Engineer: A methionine on a helix sits amid the hydrophobic side chains of this site, with arginines nearby. The target is a rhodanese-like domain-containing protein from Fulvivirga, possibly just one domain of it, and the binder is a nanobody.

The target sequence is: MNSREFVELYNSTPFAILLDVRTEKEFKLEALKGALNIPSTQLDELKKLDKSKSYFIHCRMGGRSAMVSMIMAQEGFSHIYNLNEEFSKLQAQSIDGDLRARKAS

The starting nanobody is: QVQLQESGGGLVQAGGSLRLSCAASGSISSDYDSTWYRQAPGKQREWVATMLSDGNTYYASSVEGRFTLSRDNAKNTVYLQMNSLKPEDTAVYYCNLESEDDGYWGQGTQVTVSS

Co-folded model of the target and the binder:
Amino acid sequence: MNSREFVELYNSTPFAILLDVRTEKEFKLEALKGALNIPSTQLDELKKLDKSKSYFIHCRMGGRSAMVSMIMAQEGFSHIYNLNEEFSKLQAQSIDGDLRARKAS
Amino acid sequence: QVQLQESGGGLVQAGGSLRLSCAASGSISSDYDSTWYRQAPGKQREWVATMLSDGNTYYASSVEGRFTLSRDNAKNTVYLQMNSLKPEDTAVYYCNLESEDDGYWGQGTQVTVSS
Repeated sequence: MNSREFVELYNSTPFAILLDVRTEKEFKLEALKGALNIPSTQLDELKKLDKSKSYFIHCRMGGRSAMVSMIMAQEGFSHIYNLNEEFSKLQAQSIDGDLRARKAS
Repeated sequence: QVQLQESGGGLVQAGGSLRLSCAASGSISSDYDSTWYRQAPGKQREWVATMLSDGNTYYASSVEGRFTLSRDNAKNTVYLQMNSLKPEDTAVYYCNLESEDDGYWGQGTQVTVSS
């Protein structure tokens, strides 16, 4: 999904988890408010997450998050949503790094 | 700039073996994760196997024990050894390389497993 669709669904999904699969280094340099960072290189940790929750997954360019999304879906995760755009486009949907600040009124 | 070319696909009888190659042109580092996907006609693309940059390998349950990833860094090539092939393995197989900064896809190679 594109960044606009991603943010709209994220903000309309109760208890949604924003999952940033970039490296720890990338996450420390800049990150969206409230994001959970589990790098895509930690597939064992990703597989241990609660499979019933809703995950909104992004990386820098969309490739790493697409891989993680497919693996998690095939591992029995029920609610997986992948950003298929650059992180910069997702950031542009935020207000000061906060996707929740862009609520529909 | 890196270009990927898959090879080694073809027609094989059930129970047979194929080795797919994904050769990268240009300079690549060991920081790339290597993934194989496949797509059968009328179906969604599915994840098959991943070798992370640290060398750890992961396989979809449908192929585990039958498929093996390996890498030859001197040749900039990733291999998918496919053994005990089944008709259900029939698909176009795509190689993907991903890093922090960029990602690359091949054009795909057809694997057809006859019964």

How do they meet?

Analyst: Every structure and outcome here comes from computational prediction, judged at the interface, and none is measured. Numbering runs sequentially along each chain, without an antibody scheme.

That methionine is the target's Met67, touched by the binder's Thr50 in CDR2. From the same loop, Leu52 and Tyr58 cover target Leu43. Framework residues Tyr37 and Trp47 rest on target Met70. In CDR3, Glu98 lies against target Gly63, Glu100 makes a backbone hydrogen bond with target Arg64, and Asp101 forms a salt bridge with target Arg60.

Engineer: What does Thr50Ser + Tyr58Arg do to the binder?

Analyst: It comes out behind the starting design in the prediction. Ser50 still touches target Met67, but Arg58 leaves Leu43 for Met67 and Ile71. New contacts elsewhere, including a salt bridge from binder Glu100 to target Lys25, do not make up the difference. Uncovering Leu43 may be the cost, though either mutation could be responsible.

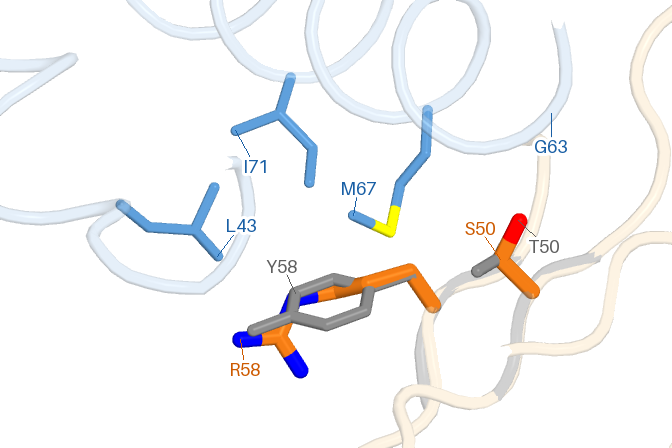
Tyr58Arg + Thr50Ser near target Leu43, Gly63, Met67 and Ile71, with the old binder laid onto the new pose, old side chains gray, new ones orange and target residues blue. In every panel, a dashed line is a polar contact in that particular model; the text follows the consensus of the predictions, so the two can differ.

Engineer: And Thr50Phe + Glu100His?

Analyst: That mutant is far inferior by the score. It puts a bulky ring where threonine touches target Met67, and replaces the glutamate lying against target Thr23 and Glu26. The model cannot place it reliably, so there are no new contacts to explain the loss.

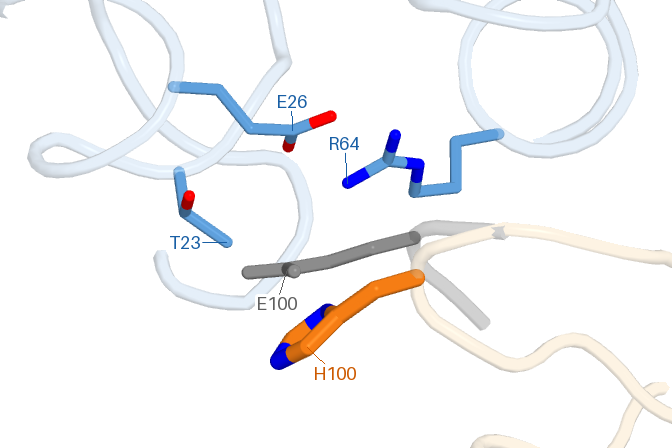
Glu100His laid onto the earlier pose, beside target Thr23, Glu26 and Arg64.

Engineer: How about Tyr58Ile alone?

Analyst: Predicted affinity falls sharply, and no dependable binding arrangement emerges. Isoleucine is hydrophobic, so that property alone seems insufficient beside target Leu43. Its branched shape may be a poor substitute for tyrosine's flat ring.

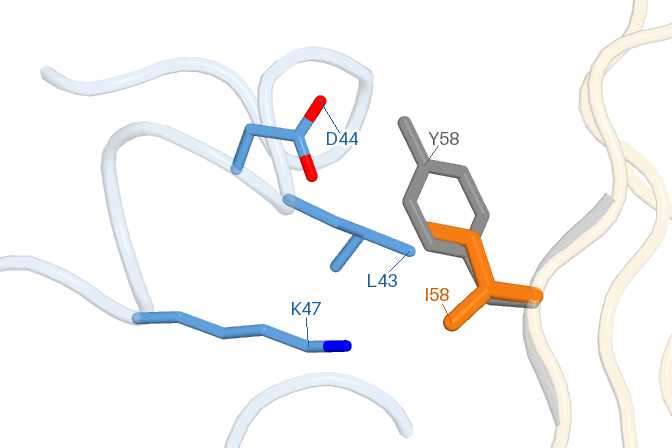
Tyr58Ile laid onto the earlier pose, with target Leu43, Asp44 and Lys47.

Engineer: What happens with Glu100Lys?

Analyst: It is much less likely to bind, by the model. Glu100 sits close to the target's Glu26, so reversing its charge might seem attractive, yet the mutant's placement becomes uncertain. Target Arg64 is also adjacent, and lysine may exchange one repulsion for a more damaging one.

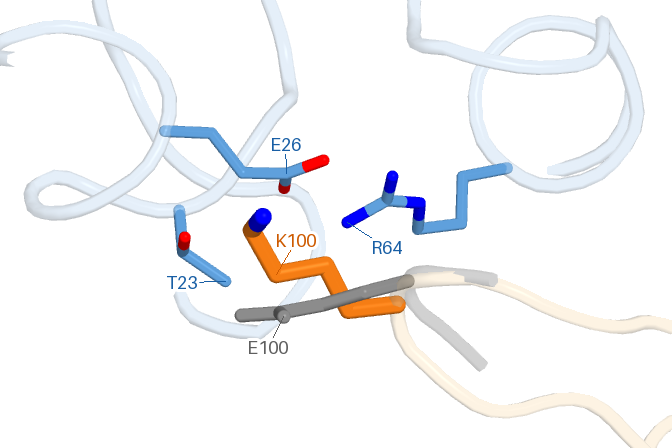
Glu100Lys overlaid on the earlier pose, among target Thr23, Glu26 and Arg64.

Engineer: How does Tyr58Asp + Ser99Gln fare?

Analyst: The pair is expected to hurt badly. A short acid replaces the ring on target Leu43, and a longer amide replaces a CDR3 serine that only grazes target Arg64. Aspartate is chemically a poor partner for leucine, but without a trustworthy complex that explanation is tentative.

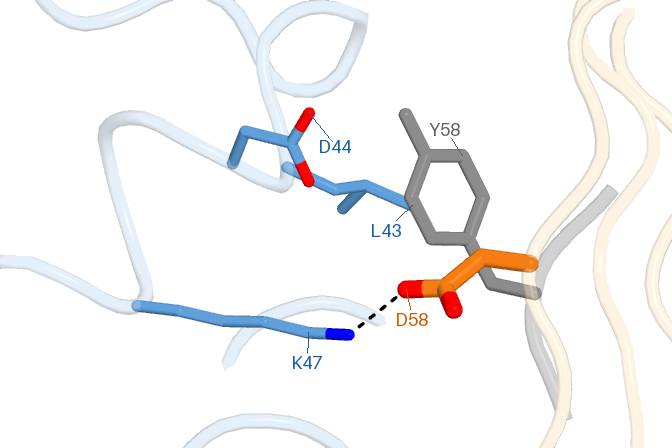
Tyr58Asp with target Leu43, Asp44 and Lys47.

Engineer: And Tyr58Ile + Glu98Asn?

Analyst: It lands far behind in the prediction, with no settled orientation. Tyr58Ile already does that alone, so all we learn is that asparagine at the position facing target Gly63 does not rescue it.

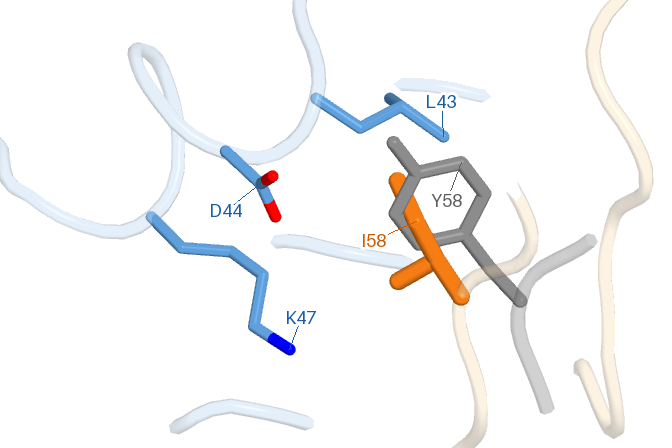
Tyr58Ile beside target Leu43, Asp44 and Lys47.

Engineer: What about Tyr58Asn + Glu100Tyr?

Analyst: Predicted affinity falls. The binder gives up both the ring against target Leu43 and the acid beside target Arg64. Its position is too uncertain to say which matters more.

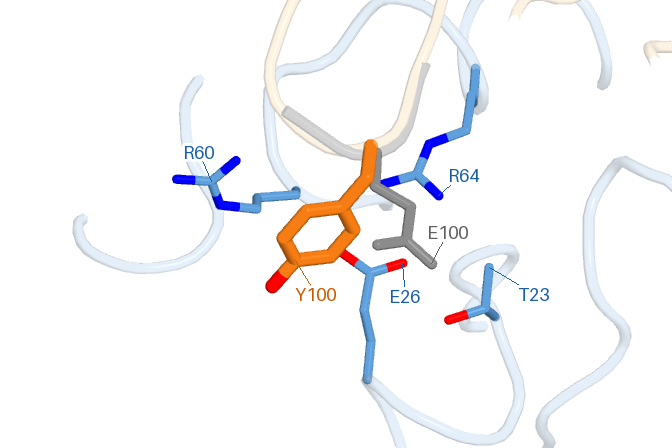
Glu100Tyr laid onto the earlier pose, near target Thr23, Glu26, Arg60 and Arg64.

Engineer: Suppose the mutations are Ser99Tyr + Glu100Tyr?

Analyst: The result is inferior by the score. Adjacent large rings might crowd the loop where it approaches target Arg64, but the model offers no reliable complex to confirm this.

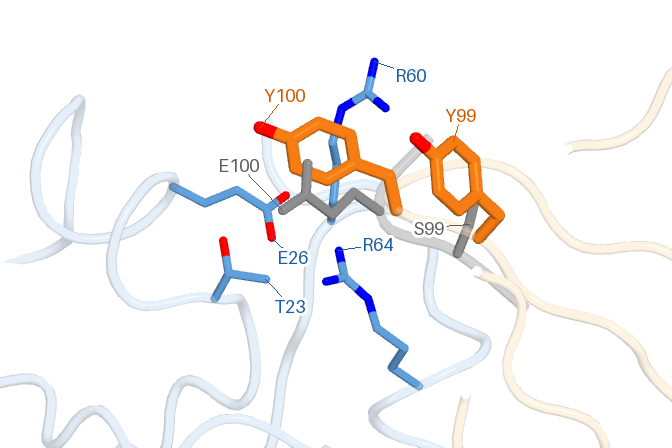
Ser99Tyr + Glu100Tyr overlaid on the earlier pose, with target Thr23, Glu26, Arg60 and Arg64.

Engineer: What does Asn56Lys + Ser99Thr give?

Analyst: A mutant less likely to bind, by the model, and with no clear placement. Asn56 in CDR2 has no consistent target contact and Ser99 only brushes target Arg64, so the contacts do not explain it.

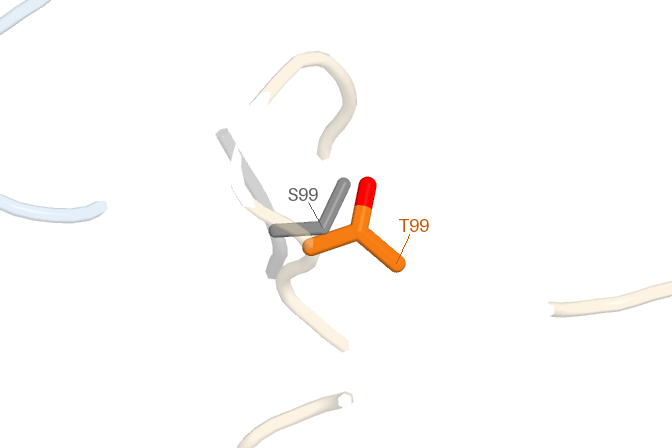
Ser99Thr laid onto the earlier pose, with no target residue close enough to draw.

Engineer: And Asp101Phe?

Analyst: Predicted affinity is about unchanged. The salt bridge and backbone hydrogen bond to target Arg60 give way to a ring resting against that arginine. Aromatic faces can pair well with arginine, which may make this an even trade. The starting design remains the best design so far.

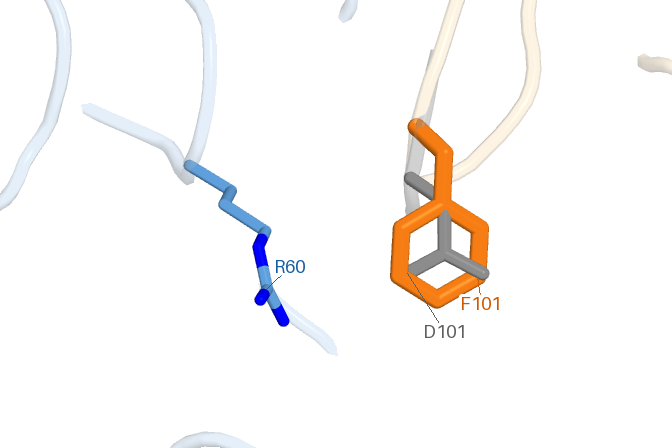
Asp101Phe beside target Arg60.

Engineer: How about Tyr58His + Glu98Gln?

Analyst: This comes out ahead in the prediction and becomes the best design so far. The pose shifts, with His58 keeping a flat ring on target Leu43 and Gln98 touching target Arg64 as well as Gly63. A neutral side chain may settle against that helix more easily than an acid, though neither mutation is tested alone.

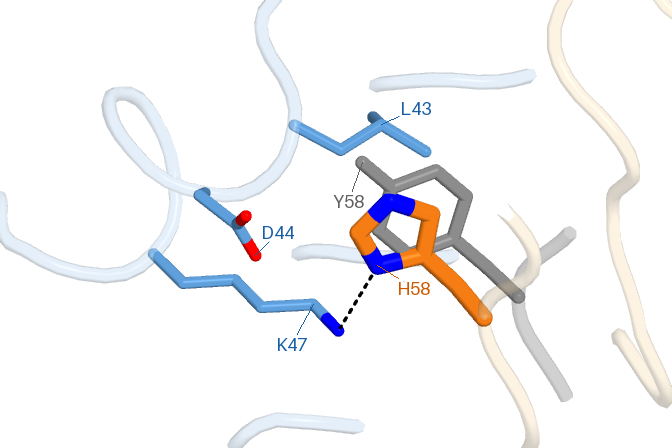
Tyr58His with target Leu43, Asp44 and Lys47.

Engineer: With those carried forward, what does Glu100Asp do?

Analyst: It is level by the score and is not kept. Asp100 retains the backbone hydrogen bond to target Arg64 and adds a salt bridge to it, but loses contact with Thr23. It stays near target Glu26, which binder Asp101 now approaches too, so the gains and costs may cancel.

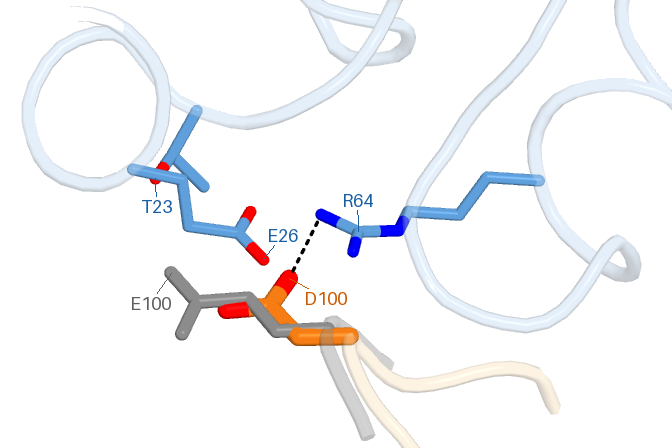
Glu100Asp among target Thr23, Glu26 and Arg64.

Engineer: And Asn56Lys + Gln98Leu?

Analyst: Predicted affinity rises, and both mutations are kept. Leu98 holds the contacts with target Gly63 and Arg64 and also reaches Met67, a natural partner for a nonpolar side chain. Lys56, like the asparagine before it, finds no steady partner here. The contacts point toward leucine, but the paired change cannot establish that.

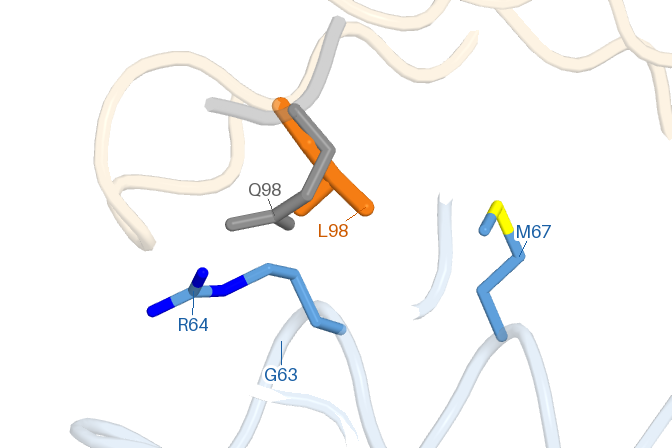
Gln98Leu beside target Gly63, Arg64 and Met67.

Engineer: What happens with Asp33Thr?

Analyst: It is superior by the score, giving a new best design so far. Asp33 in CDR1 only skims target Ser40, Thr41 and Met67, whereas Thr33 sits against Met67. Trading a charge for a small side chain with a methyl group plausibly suits the methionine. Elsewhere, binder His58 gains a hydrogen bond to target Lys47.

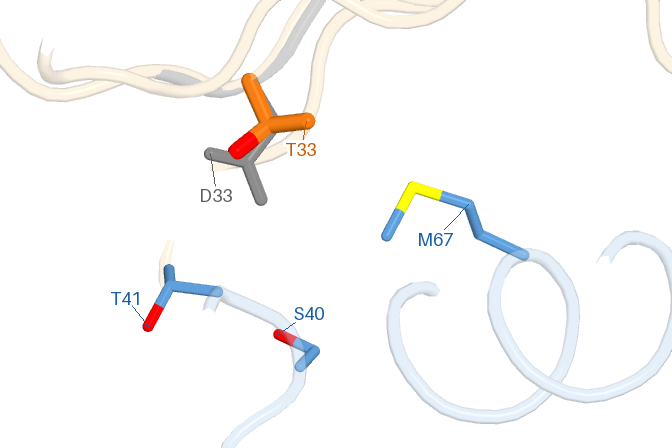
Asp33Thr with target Ser40, Thr41 and Met67.

Engineer: From there, what about Thr33Trp + Leu98Glu?

Analyst: Predicted affinity drops steeply. The nanobody adopts a different pose in which both positions leave target Met67. Trp33 meets target Thr23 and Arg64, while Glu98 touches Met61 and forms salt bridges with Arg60 and Arg64. Those charge pairs apparently cannot replace the previous fit around the methionine.

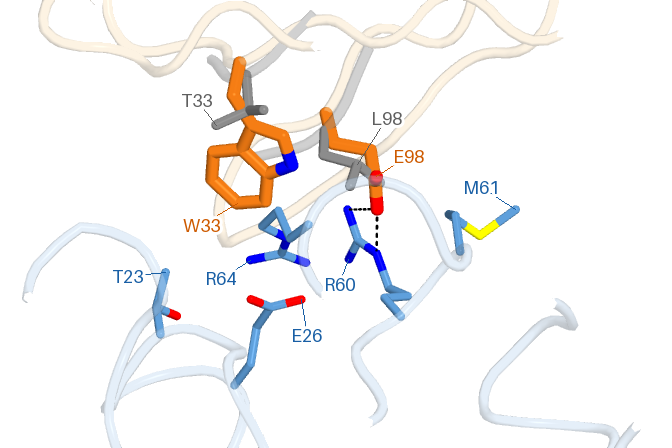
Thr33Trp + Leu98Glu, with the old binder laid onto the new pose, near target Thr23, Glu26, Arg60, Met61 and Arg64.

Engineer: How does Glu100Trp + Asp101Trp compare?

Analyst: It is expected to hurt. Trp100 keeps the backbone hydrogen bond to target Arg64, but leans on Glu26 instead of Thr23 and Arg64. Trp101 hardly reaches target Arg60, and the salt bridge is gone. Removing the repulsion from Glu26 seems not to repay those losses.

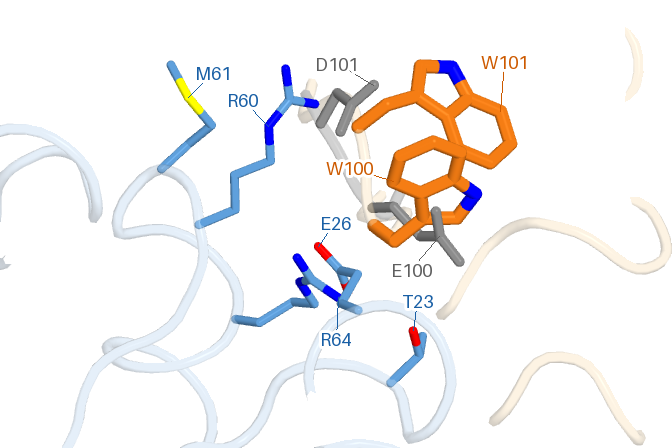
Glu100Trp + Asp101Trp beside target Thr23, Glu26, Arg60, Met61 and Arg64.

Engineer: And Leu98Trp?

Analyst: That falls far behind in the prediction. Trp98 still touches target Arg64 and Met67 but loses Gly63, and binder Thr33 loses its contact with Met67. The large ring probably cannot fit where leucine does without disturbing its neighbour.

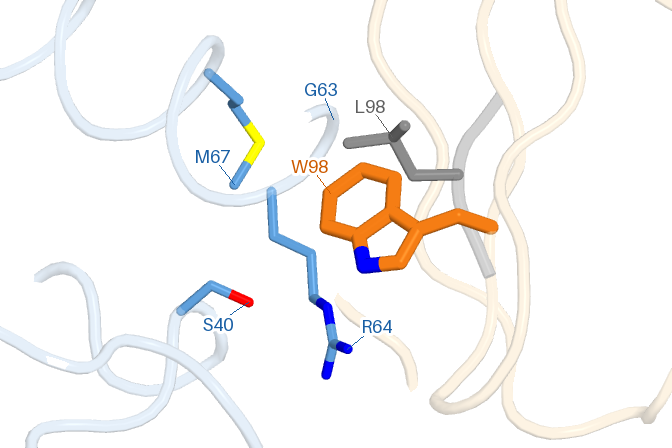
Leu98Trp with target Ser40, Gly63, Arg64 and Met67.

Engineer: Which design is best overall?

Analyst: The one carrying Asp33Thr + Asn56Lys + Tyr58His + Glu98Leu. It is far superior to the start by the score, and its interface is confidently predicted. In this complex, binder Lys56 forms a salt bridge with target Asp44, and binder Thr50 lies against target Leu43.

Its sequence is: QVQLQESGGGLVQAGGSLRLSCAASGSISSDYTSTWYRQAPGKQREWVATMLSDGKTHYASSVEGRFTLSRDNAKNTVYLQMNSLKPEDTAVYYCNLLSEDDGYWGQGTQVTVSS

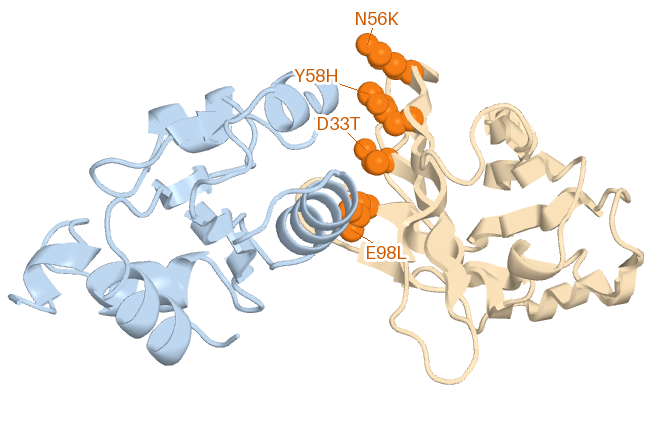
The whole final complex, with the target pale blue, the binder pale orange and side chains that differ from the start as orange spheres.

Engineer: So what does this target want from a binder?

Analyst: The predictions favor modestly sized, uncharged side chains around target Met67, with threonine at binder position 33 and leucine at 98. Binder Tyr37 and Trp47 cover target Met70, and Leu52 covers Thr41 and Leu43, though alternatives at those positions are untested.

At binder position 58, they favor a flat ring on target Leu43, with histidine also able to hydrogen bond to Lys47. Lysine at 56 can pair with target Asp44, although its own contribution is unresolved. Acids at 100 and 101 suit target Arg64 and Arg60 despite nearby Glu26, with either acid accepted at 100 and phenylalanine tolerated at 101.

The clearest things to avoid are isoleucine at 58, tryptophan at 98 and lysine at 100, each heavily penalized alone. Paired mutations also caution against loading positions 99 to 101 with large rings, and against gaining salt bridges at the expense of the packing around target Met67.